The target is ribosome-binding factor A from Chloroflexota.

Target sequence: MVNEARVRRIGDRIQQELSLVLQRKVADSRLAMVTVTAVDVDRELAYATIYITALGEEDRMNEVLRALEGARGYLRRELAARVRLRSFPQLRFRWDFSQERGARIDELLDMLKSERAGGEGETGEG

Starting binder sequence: SEEEERLFLINLEAALMLFFSHEAKKIKDPELRKRLRSNFKKAYQGFNEILLSGPGVSREEIFEALRELIRQVRRALEEVAAQ

Predicted starting complex, target first:
């Protein structure tokens, strides 16, 4: 049984490598502007649950998830080559529903707004 | 460490994408919303190319790209507040 710290590091590594693969090696236009927001790997390394969002209108969810399912075998193969494990987990894709998880995002937003509002001498560029 | 810094930046990028998406949905004018999304897309792609490039990318290049991404998020906030 893999301990919690190692499982978390594996998930973090998969998130990093998948972000690269999606940006550099996938040409499917349906997967443009797709962001991996988290990866949760179970303690048995059987499944890696990959949380996804994308820029666009609300109807992008089904389009993106369908494209990811079509590419699942390819993506697993690419990740297995980059993240060396004795047994690489199967991939599961889930949509990150920002509206339903808005409390965490709202906390980050409040922090960013507070920094800009309270910041003096920040050039902002904007 | 470098690995920890890279993961932090990837997570920050993801949070900025979720935040931008959340704010852009509040924009009532569809042409303005489309324009803001296009501008954010350019900043996002630029940051991704720098962040996920191999060695040789300076910290200054990374922060410049991050500032541009944050600027596009700020613009969305300002437009929501102004409508």
């Amino acid at each position: 049984m893999v301990n919690e710290a190692r499982v978390r590091r594996i998930g973090d590594r998969i998130q990093q490598e998948l972000s690269l693969v999606l940006q550099r090696k996938v040409a499917d236009s349906r997967l443009a502007m797709v962001t991996v927001t988290a990866v949760d790997v179970d303690r048995e390394l059987a499944y890696a649950t990959i949380y996804i969002t994308a820029l666009g209108e609300e109807d992008r969810m089904n389009e993106v998830l369908r494209a990811l399912e079509g590419a699942r075998g390819y993506l697993r193969r690419e990740l297995a080559a980059r993240v060396r494990l004795r047994s690489f987990p199967q991939l599961r894709f889930r949509w990150d529903f920002s509206q339903e998880r808005g409390a965490r995002i709202d906390e980050l937003l409040d922090m960013l707004k507070s920094e800009r509002a309270g910041g003096e001498g920040e050039t902002g560029e904007g | 460490s470098e690995e920890e810094e890279r993961l932090f930046l990837i997570n920050l990028e993801a949070a900025l994408m979720l935040f931008f998406s959340h704010e852009a949905k509040k924009i009532k004018d569809p042409e303005l919303r489309k324009r803001l999304r296009s501008n954010f897309k350019k900043a996002y792609q630029g940051f991704n190319e720098i962040l996920l490039s191999g060695p040789g990318v300076s910290r200054e290049e990374i922060f410049e790209a991050l500032r541009e991404l944050i600027r596009q998020v700020r613009r969305a906030l300002e437009e929501v507040a102004a409508q």

All complexes here are computer models, and every binding outcome is predicted from them rather than measured.

The first trial makes the swaps L7V/R33I in the starting binder. Leu7, in helix 1, rests against the target's Asp12 and Gln16, while Arg33, in helix 2, forms a salt bridge with the target's Glu57. The variant comes out behind in the prediction, so the starting design remains the running best. The model cannot place this binder reliably, which leaves no new contacts to examine. Valine's shorter reach or the loss of the positive charge could be responsible.

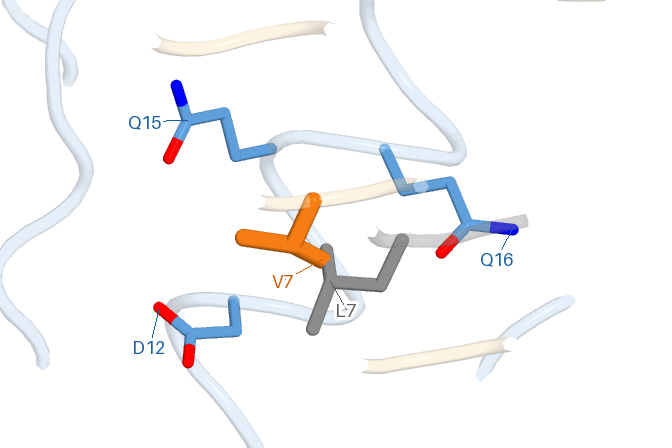
L7V beside target Asp12, Gln15 and Gln16, with the old side chain in gray, the new one in orange and target residues in blue. Each close-up shows one of several predicted models, with close polar atoms joined by dashes; the description keeps to bonds found in a majority of the models.

The second trial, L52F, changes a helix 2 leucine that lies against the target's Leu20 and Gln23. Predicted affinity is much higher, and the variant becomes the running best. Phe52 keeps those partners, reaches target Ser19 and makes a backbone hydrogen bond with target Arg24. Elsewhere, binder Leu16, Met17 and Lys25 pick up target Ile105, Thr53 and Glu58, respectively. The broad aromatic ring probably covers this helical surface better than leucine does, and may help seat the whole binder.

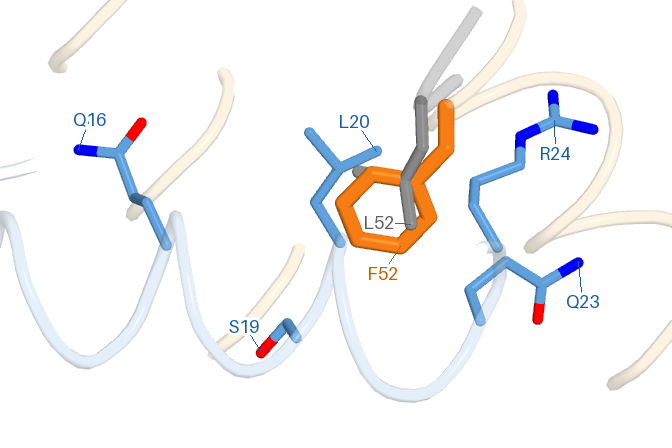
L52F with target Gln16, Ser19, Leu20, Gln23 and Arg24.

Next comes L16F/Q45M/F52D. Binder Leu16, in helix 1, touches target Ile105, binder Gln45, in helix 2, touches target Met33, and Phe52 covers the patch around target Leu20. This design underperforms badly in silico and is dropped. Phe16 and Met45 only graze their partners. Asp52 forms a salt bridge with target Arg24 but gives up the ring's packing, and the bridge from binder Lys25 to target Glu58 disappears. An ion pair is probably a poor exchange for that packing, although the other swaps may share the blame.

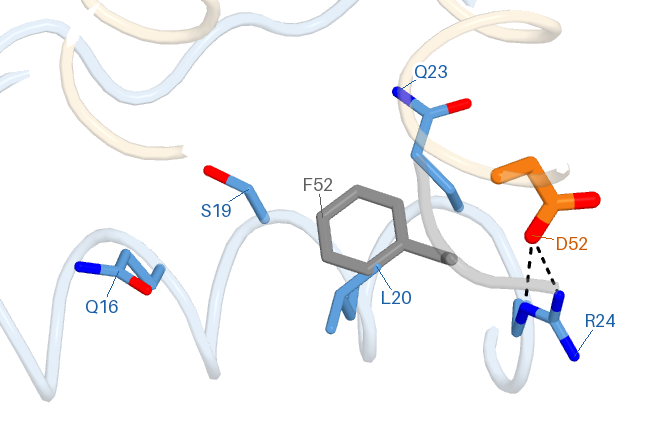
F52D with target Gln16, Ser19, Leu20, Gln23 and Arg24.

R74W replaces a helix 3 arginine that only brushes the target's Lys113. The result is expected to be a weaker binder, so Arg74 stays. Trp74 finds no lasting partner, and binder Leu16 loses its contact with target Ile105. The bulky indole may disturb the fit against this target helix while adding nothing of its own.

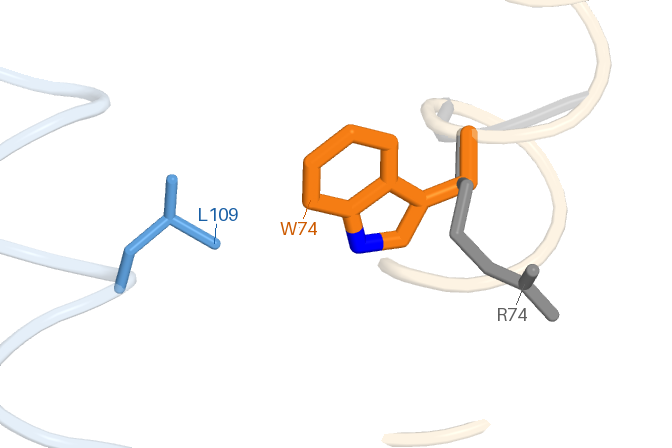
R74W near target Leu109, with the old binder laid onto the new pose.

S21N alters a helix 1 serine that sits just within reach of the target's Ala54 and Leu55. It comes out ahead in the prediction and is carried forward. Asn21 hydrogen-bonds to the backbone of target Ala54 and Gly56, and binder Arg37 now leans on target Glu57. The longer side chain apparently lets an amide reach main-chain groups where the target's strand turns into a loop, a distance that serine's hydroxyl does not span.

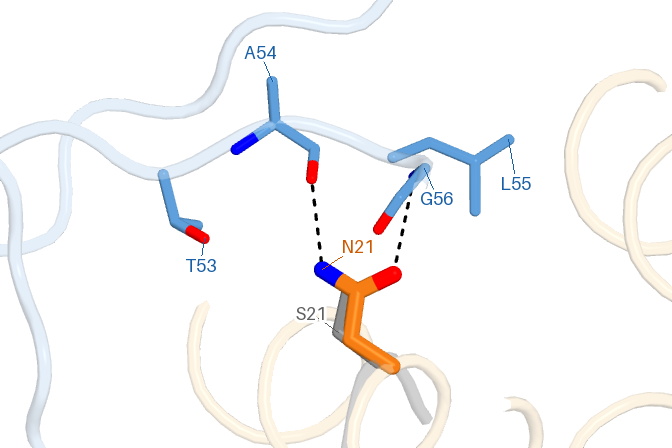
S21N with target Thr53, Ala54, Leu55 and Gly56.

G54R puts arginine in place of a binder loop glycine that has no steady contact with the target. The prediction is essentially unchanged, and the running best keeps its glycine. The arginine finds no partner either, presumably because the loop lies too far from the target for a charge to matter.

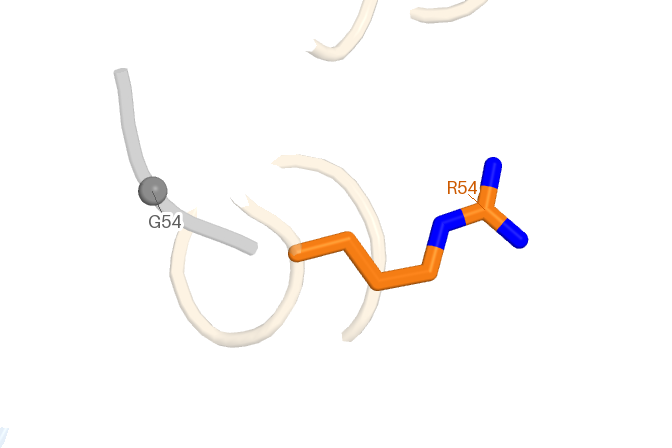
G54R, with the old binder laid onto the new pose and no target residue close enough to draw.

R6Q/L18M changes two positions in helix 1. Arg6 skims the target's Gln16, and Leu18 sits against the target's Thr37, Thr53 and Arg101. The pair outperforms the running best in silico, and both swaps are kept. Gln6 hydrogen-bonds to target Gln16, which also gains a backbone hydrogen bond with binder Glu3. On the target, Met18 leaves Thr37, retains Thr53 and Arg101, and extends to Asp96 and Ser98. Flexible, unbranched methionine may follow this surface better, but its contribution cannot be separated from that of the new hydrogen bonds.

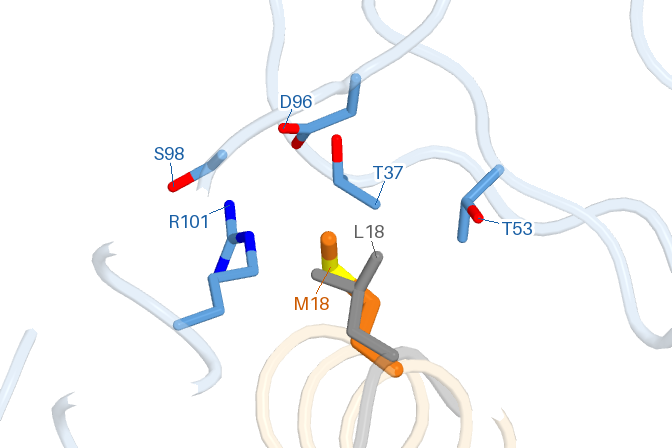
L18M with target Thr37, Thr53, Asp96, Ser98 and Arg101.

M17N changes the neighboring helix 1 methionine, which lies across the target's Met33, Thr35, Ala54 and Leu55. Predicted affinity is far lower, and Met17 is retained. No dependable binding pose emerges, so any explanation rests on the old contacts. Asparagine is probably too short and too polar for this largely nonpolar patch, where a buried amide would have to shed water with little in return.

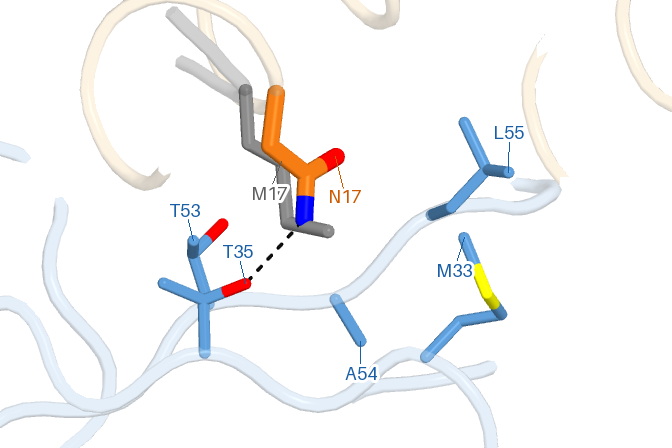
M17N with target Met33, Thr35, Thr53, Ala54 and Leu55.

H22Q/R33K/L77K places a swap in each binder helix. His22 and Leu77 have no lasting target contacts, while Arg33 pairs with target Glu57. The variant is expected to be a stronger binder and becomes the running best. Gln22 lightly touches target Ser98, Gln99 and Gly102, and Lys33 preserves the salt bridge. Lys77 bridges to target Asp106 and Asp110 while lying against target Leu109. Nearby, binder Ala15 gains target Arg101 and Ile105, binder Leu16 shifts from target Leu108 to Ile105, and binder Ile70 leaves target Leu112. Lys77 looks the likeliest contributor, since its hydrocarbon stem and charged tip suit a leucine flanked by acids, but no variant tests it alone.

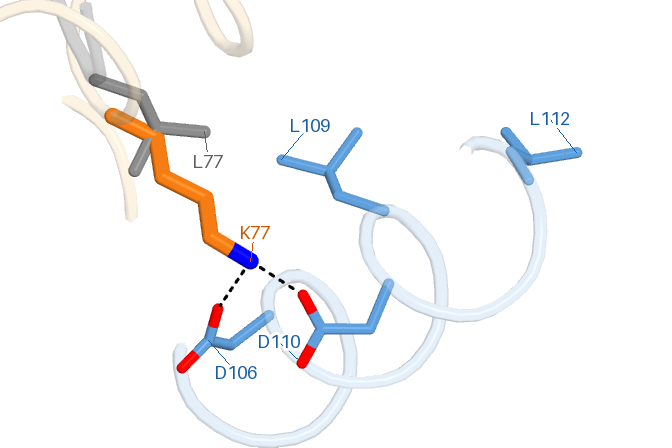
L77K with target Asp106, Leu109, Asp110 and Leu112.

The next trial is F19W/Q22I/F52L. Phe19, in helix 1, contacts the target's Gly102, Ile105, Asp106 and Leu109. Gln22 sits loosely by target Gln99, and Phe52 covers target Ser19, Leu20 and Gln23. The design falls far behind in the prediction and is set aside. Trp19 holds only target Gly102 and Ile105, Ile22 meets target Gln99, and Leu52 touches only target Arg24. Contacts also shift at several unedited positions. The loss agrees with the earlier advantage of phenylalanine over leucine at position 52, and the larger ring at position 19 may fit poorly as well.

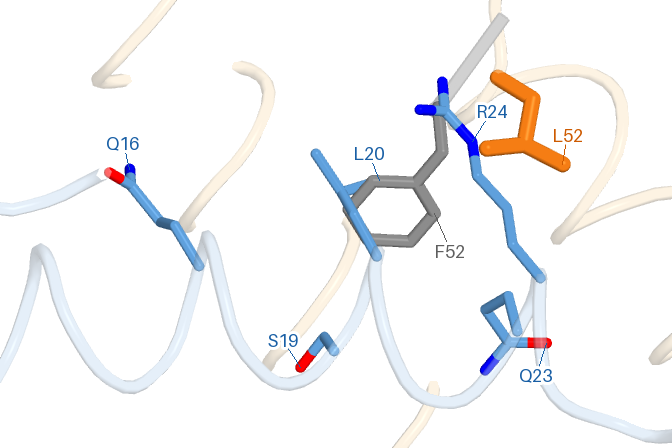
F52L with target Gln16, Ser19, Leu20, Gln23 and Arg24.

L7R replaces the helix 1 leucine that now rests on the target's Asp12, Gln15 and Gln16. Predicted affinity is lower, so Leu7 stays. Arg7 still touches Asp12 and Gln16, but it loses Gln15 and forms no salt bridge with the aspartate. Binder Gln6 also loses its hydrogen bond to target Gln16. Leucine's shape seems to suit this spot despite the polar surroundings, which would also fit the first trial's result with valine.

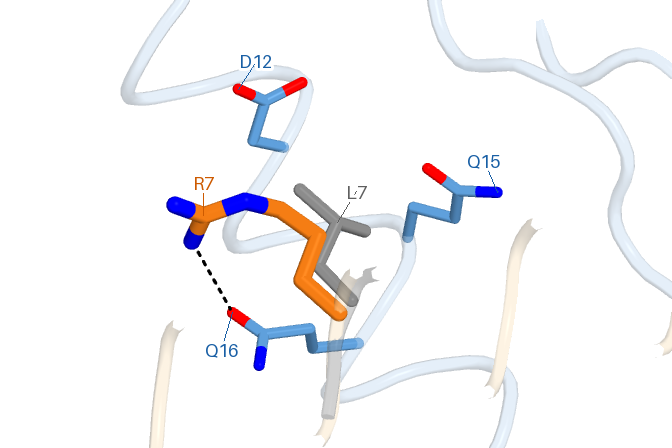
L7R with target Asp12, Gln15 and Gln16.

R67M changes a helix 3 arginine that has no stable target partner in the running best. The two designs come out about level in the prediction, and the swap is not adopted. Met67 also stays clear of steady contact, suggesting that this position has little part in the interface.

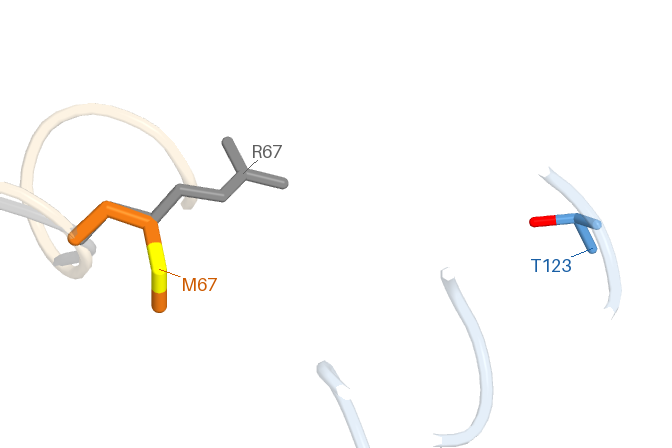
R67M with target Thr123.

In N21Y/Y44F, both original residues hydrogen-bond to the target's backbone: Asn21 to Ala54 and Gly56, and Tyr44, in helix 2, to Val34. Tyr44 also lies against target Met33. The variant is expected to be a much weaker binder and is discarded. Tyr21 rests on target Leu55 and Phe44 stays on Met33, but the backbone hydrogen bonds are gone. Target Glu57 also loses its bridge to binder Lys33 and its packing with binder Arg37, which gains contact with Leu55. Nonpolar contact apparently cannot replace these precisely placed polar groups, though the cost of each swap is unknown.

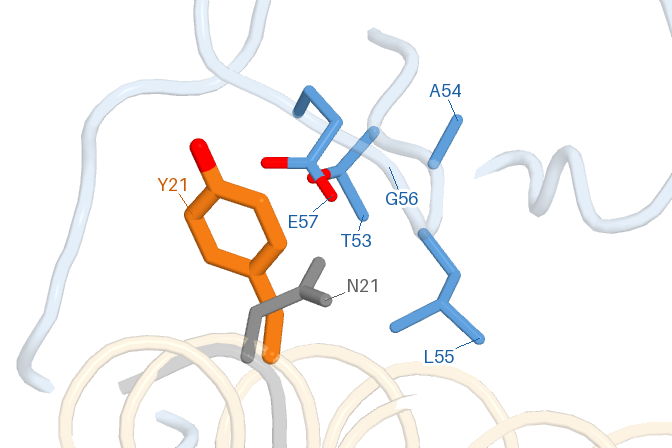
N21Y with target Thr53, Ala54, Leu55, Gly56 and Glu57.

E49D shortens a helix 2 glutamate that just reaches the target's Gln23. Predicted affinity is about the same, and the running best keeps Glu49. Asp49 gains a hydrogen bond to Gln23 and a backbone hydrogen bond with target Arg24. These contacts do not explain the flat result, although exposed polar groups often gain little by trading water for a protein partner.

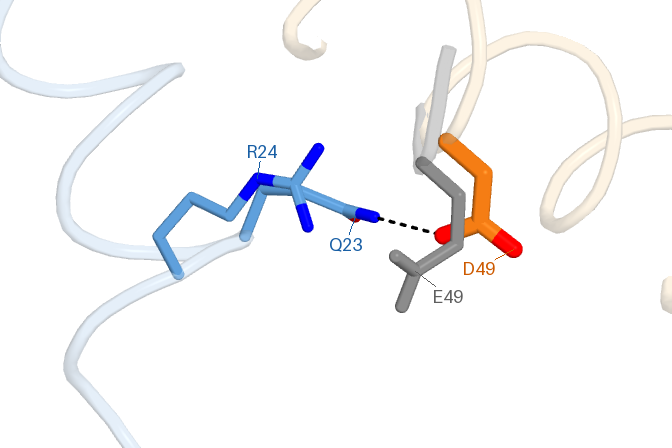
E49D with target Gln23 and Arg24.

Q6L/S53D/R74L follows. Gln6 hydrogen-bonds to target Gln16, Ser53 at the end of helix 2 grazes target Arg24, and Arg74 sits near the like charge of target Arg116. The variant performs on a par with the running best in silico, and none of its swaps is kept. Leu6 loses the hydrogen bond, Asp53 forms a salt bridge with Arg24, and Leu74 settles against target Leu109 with the like-charge pairing removed. Gains and losses may cancel, or each may simply be small.

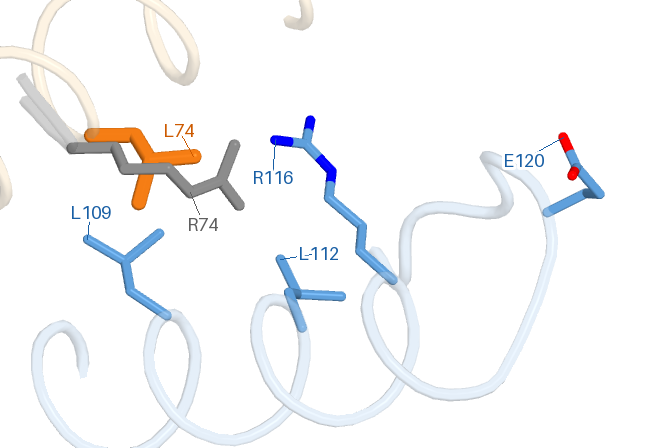
R74L with target Leu109, Leu112, Arg116 and Glu120.

E3R/R37A changes Glu3, which makes a backbone hydrogen bond with target Gln16 from the start of helix 1, and Arg37 in helix 2, which lies against target Gly56 and pairs with target Glu57. The prediction hardly moves, and the running best stands. Arg3 keeps the backbone bond and touches target Arg13 and Gln16, at the price of bringing positive charges together. Ala37 only brushes target Leu55. Glu57 loses its bridges to binder positions 33 and 37 but gains one with binder Lys25, which may compensate.

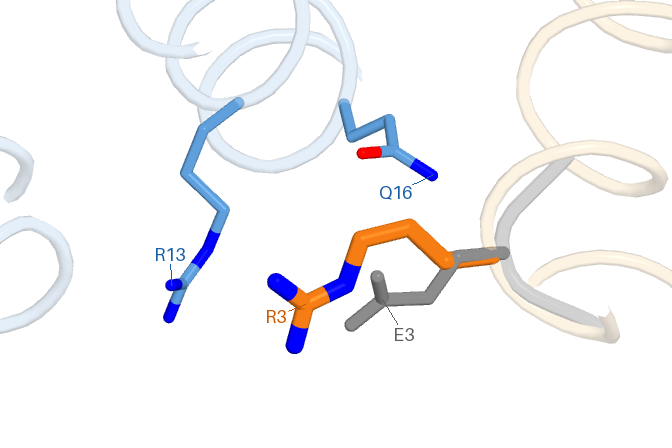
E3R with target Arg13 and Gln16.

Q22R replaces the helix 1 glutamine that lightly touches the target's Ser98, Gln99 and Gly102. The variant is expected to bind about as well as the running best, so Gln22 remains. Arg22 reaches target Asp106 and forms a salt bridge. Binder Lys77 already pairs with that aspartate, so another positive partner may have little to add.

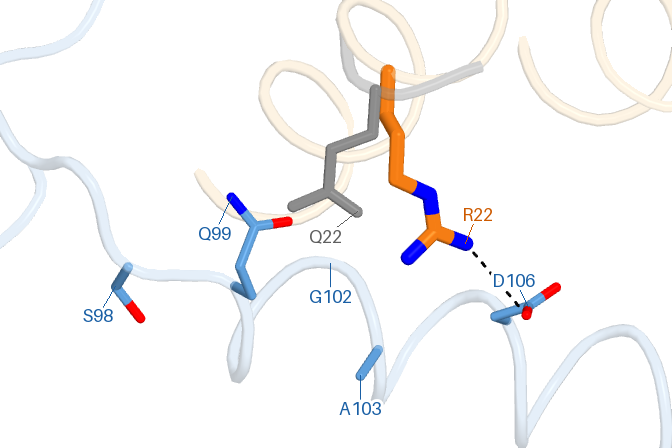
Q22R with target Ser98, Gln99, Gly102, Ala103 and Asp106.

R74L is then made alone, changing the helix 3 arginine that lies near target Arg116. Predicted affinity is essentially unchanged, and the swap is not taken up. This time Leu74 has no steady target contact. The like-charge pairing therefore seems to cost little, and the earlier setback with tryptophan more likely reflects its bulk than the loss of arginine.

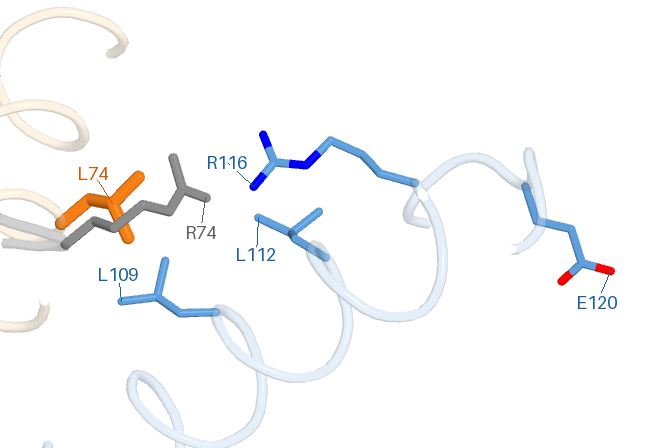
R74L with target Leu109, Leu112, Arg116 and Glu120.

The best design overall is the one from the ninth trial. It carries R6Q/L18M/S21N/H22Q/R33K/L52F/L77K, has a confidently modeled interface and comes out far ahead of the starting binder in the prediction.

Its sequence is: SEEEEQLFLINLEAALMMFFNQEAKKIKDPELKKRLRSNFKKAYQGFNEILFSGPGVSREEIFEALRELIRQVRRAKEEVAAQ

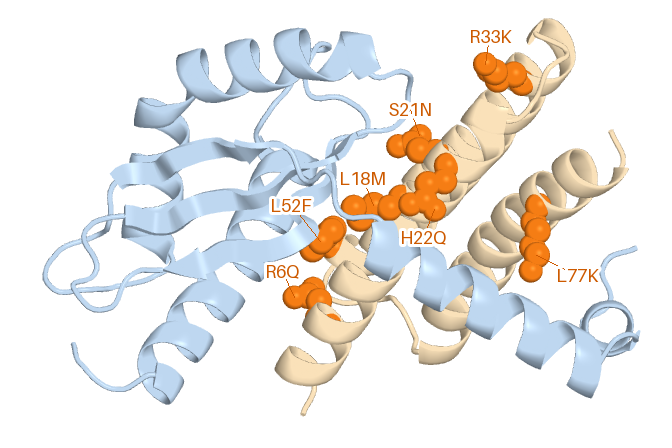
The whole final complex, with the target in pale blue, the binder in pale orange and the side chains that differ from the start as orange spheres.

The predictions favor a binder that lays helix 1 across the target and supports it with helices 2 and 3. Single swaps give the clearest guidance. They favor phenylalanine at binder position 52 over target Ser19, Leu20 and Gln23, and a long nonpolar methionine at 17 on the patch around target Met33 and Leu55. They also favor asparagine at 21 for the backbone of target Ala54 and Gly56, and leucine at 7 against target Asp12, Gln15 and Gln16.

Combined swaps give less certain support to glutamine at binder position 6 for target Gln16, flexible methionine at 18 near target Thr53, phenylalanine at 19 against target Ile105 and Leu109, tyrosine at 44 for the backbone of target Val34, and lysine at 77 between target Asp106 and Asp110. A positive partner for target Glu57 seems worth keeping, though its position can apparently vary.

The predictions argue against a smaller or charged residue at binder position 52, a short polar one at 17, arginine at 7, tryptophan at 74, and giving up the hydrogen bonds at 21 and 44 together. The swaps tried at 3, 37, 49, 53, 54 and 67 make little difference, as do arginine at 22 and leucine at 74. In these models, extra polar contacts at the edge of the interface generally count for less than well-fitted packing and hydrogen bonds to the target's backbone.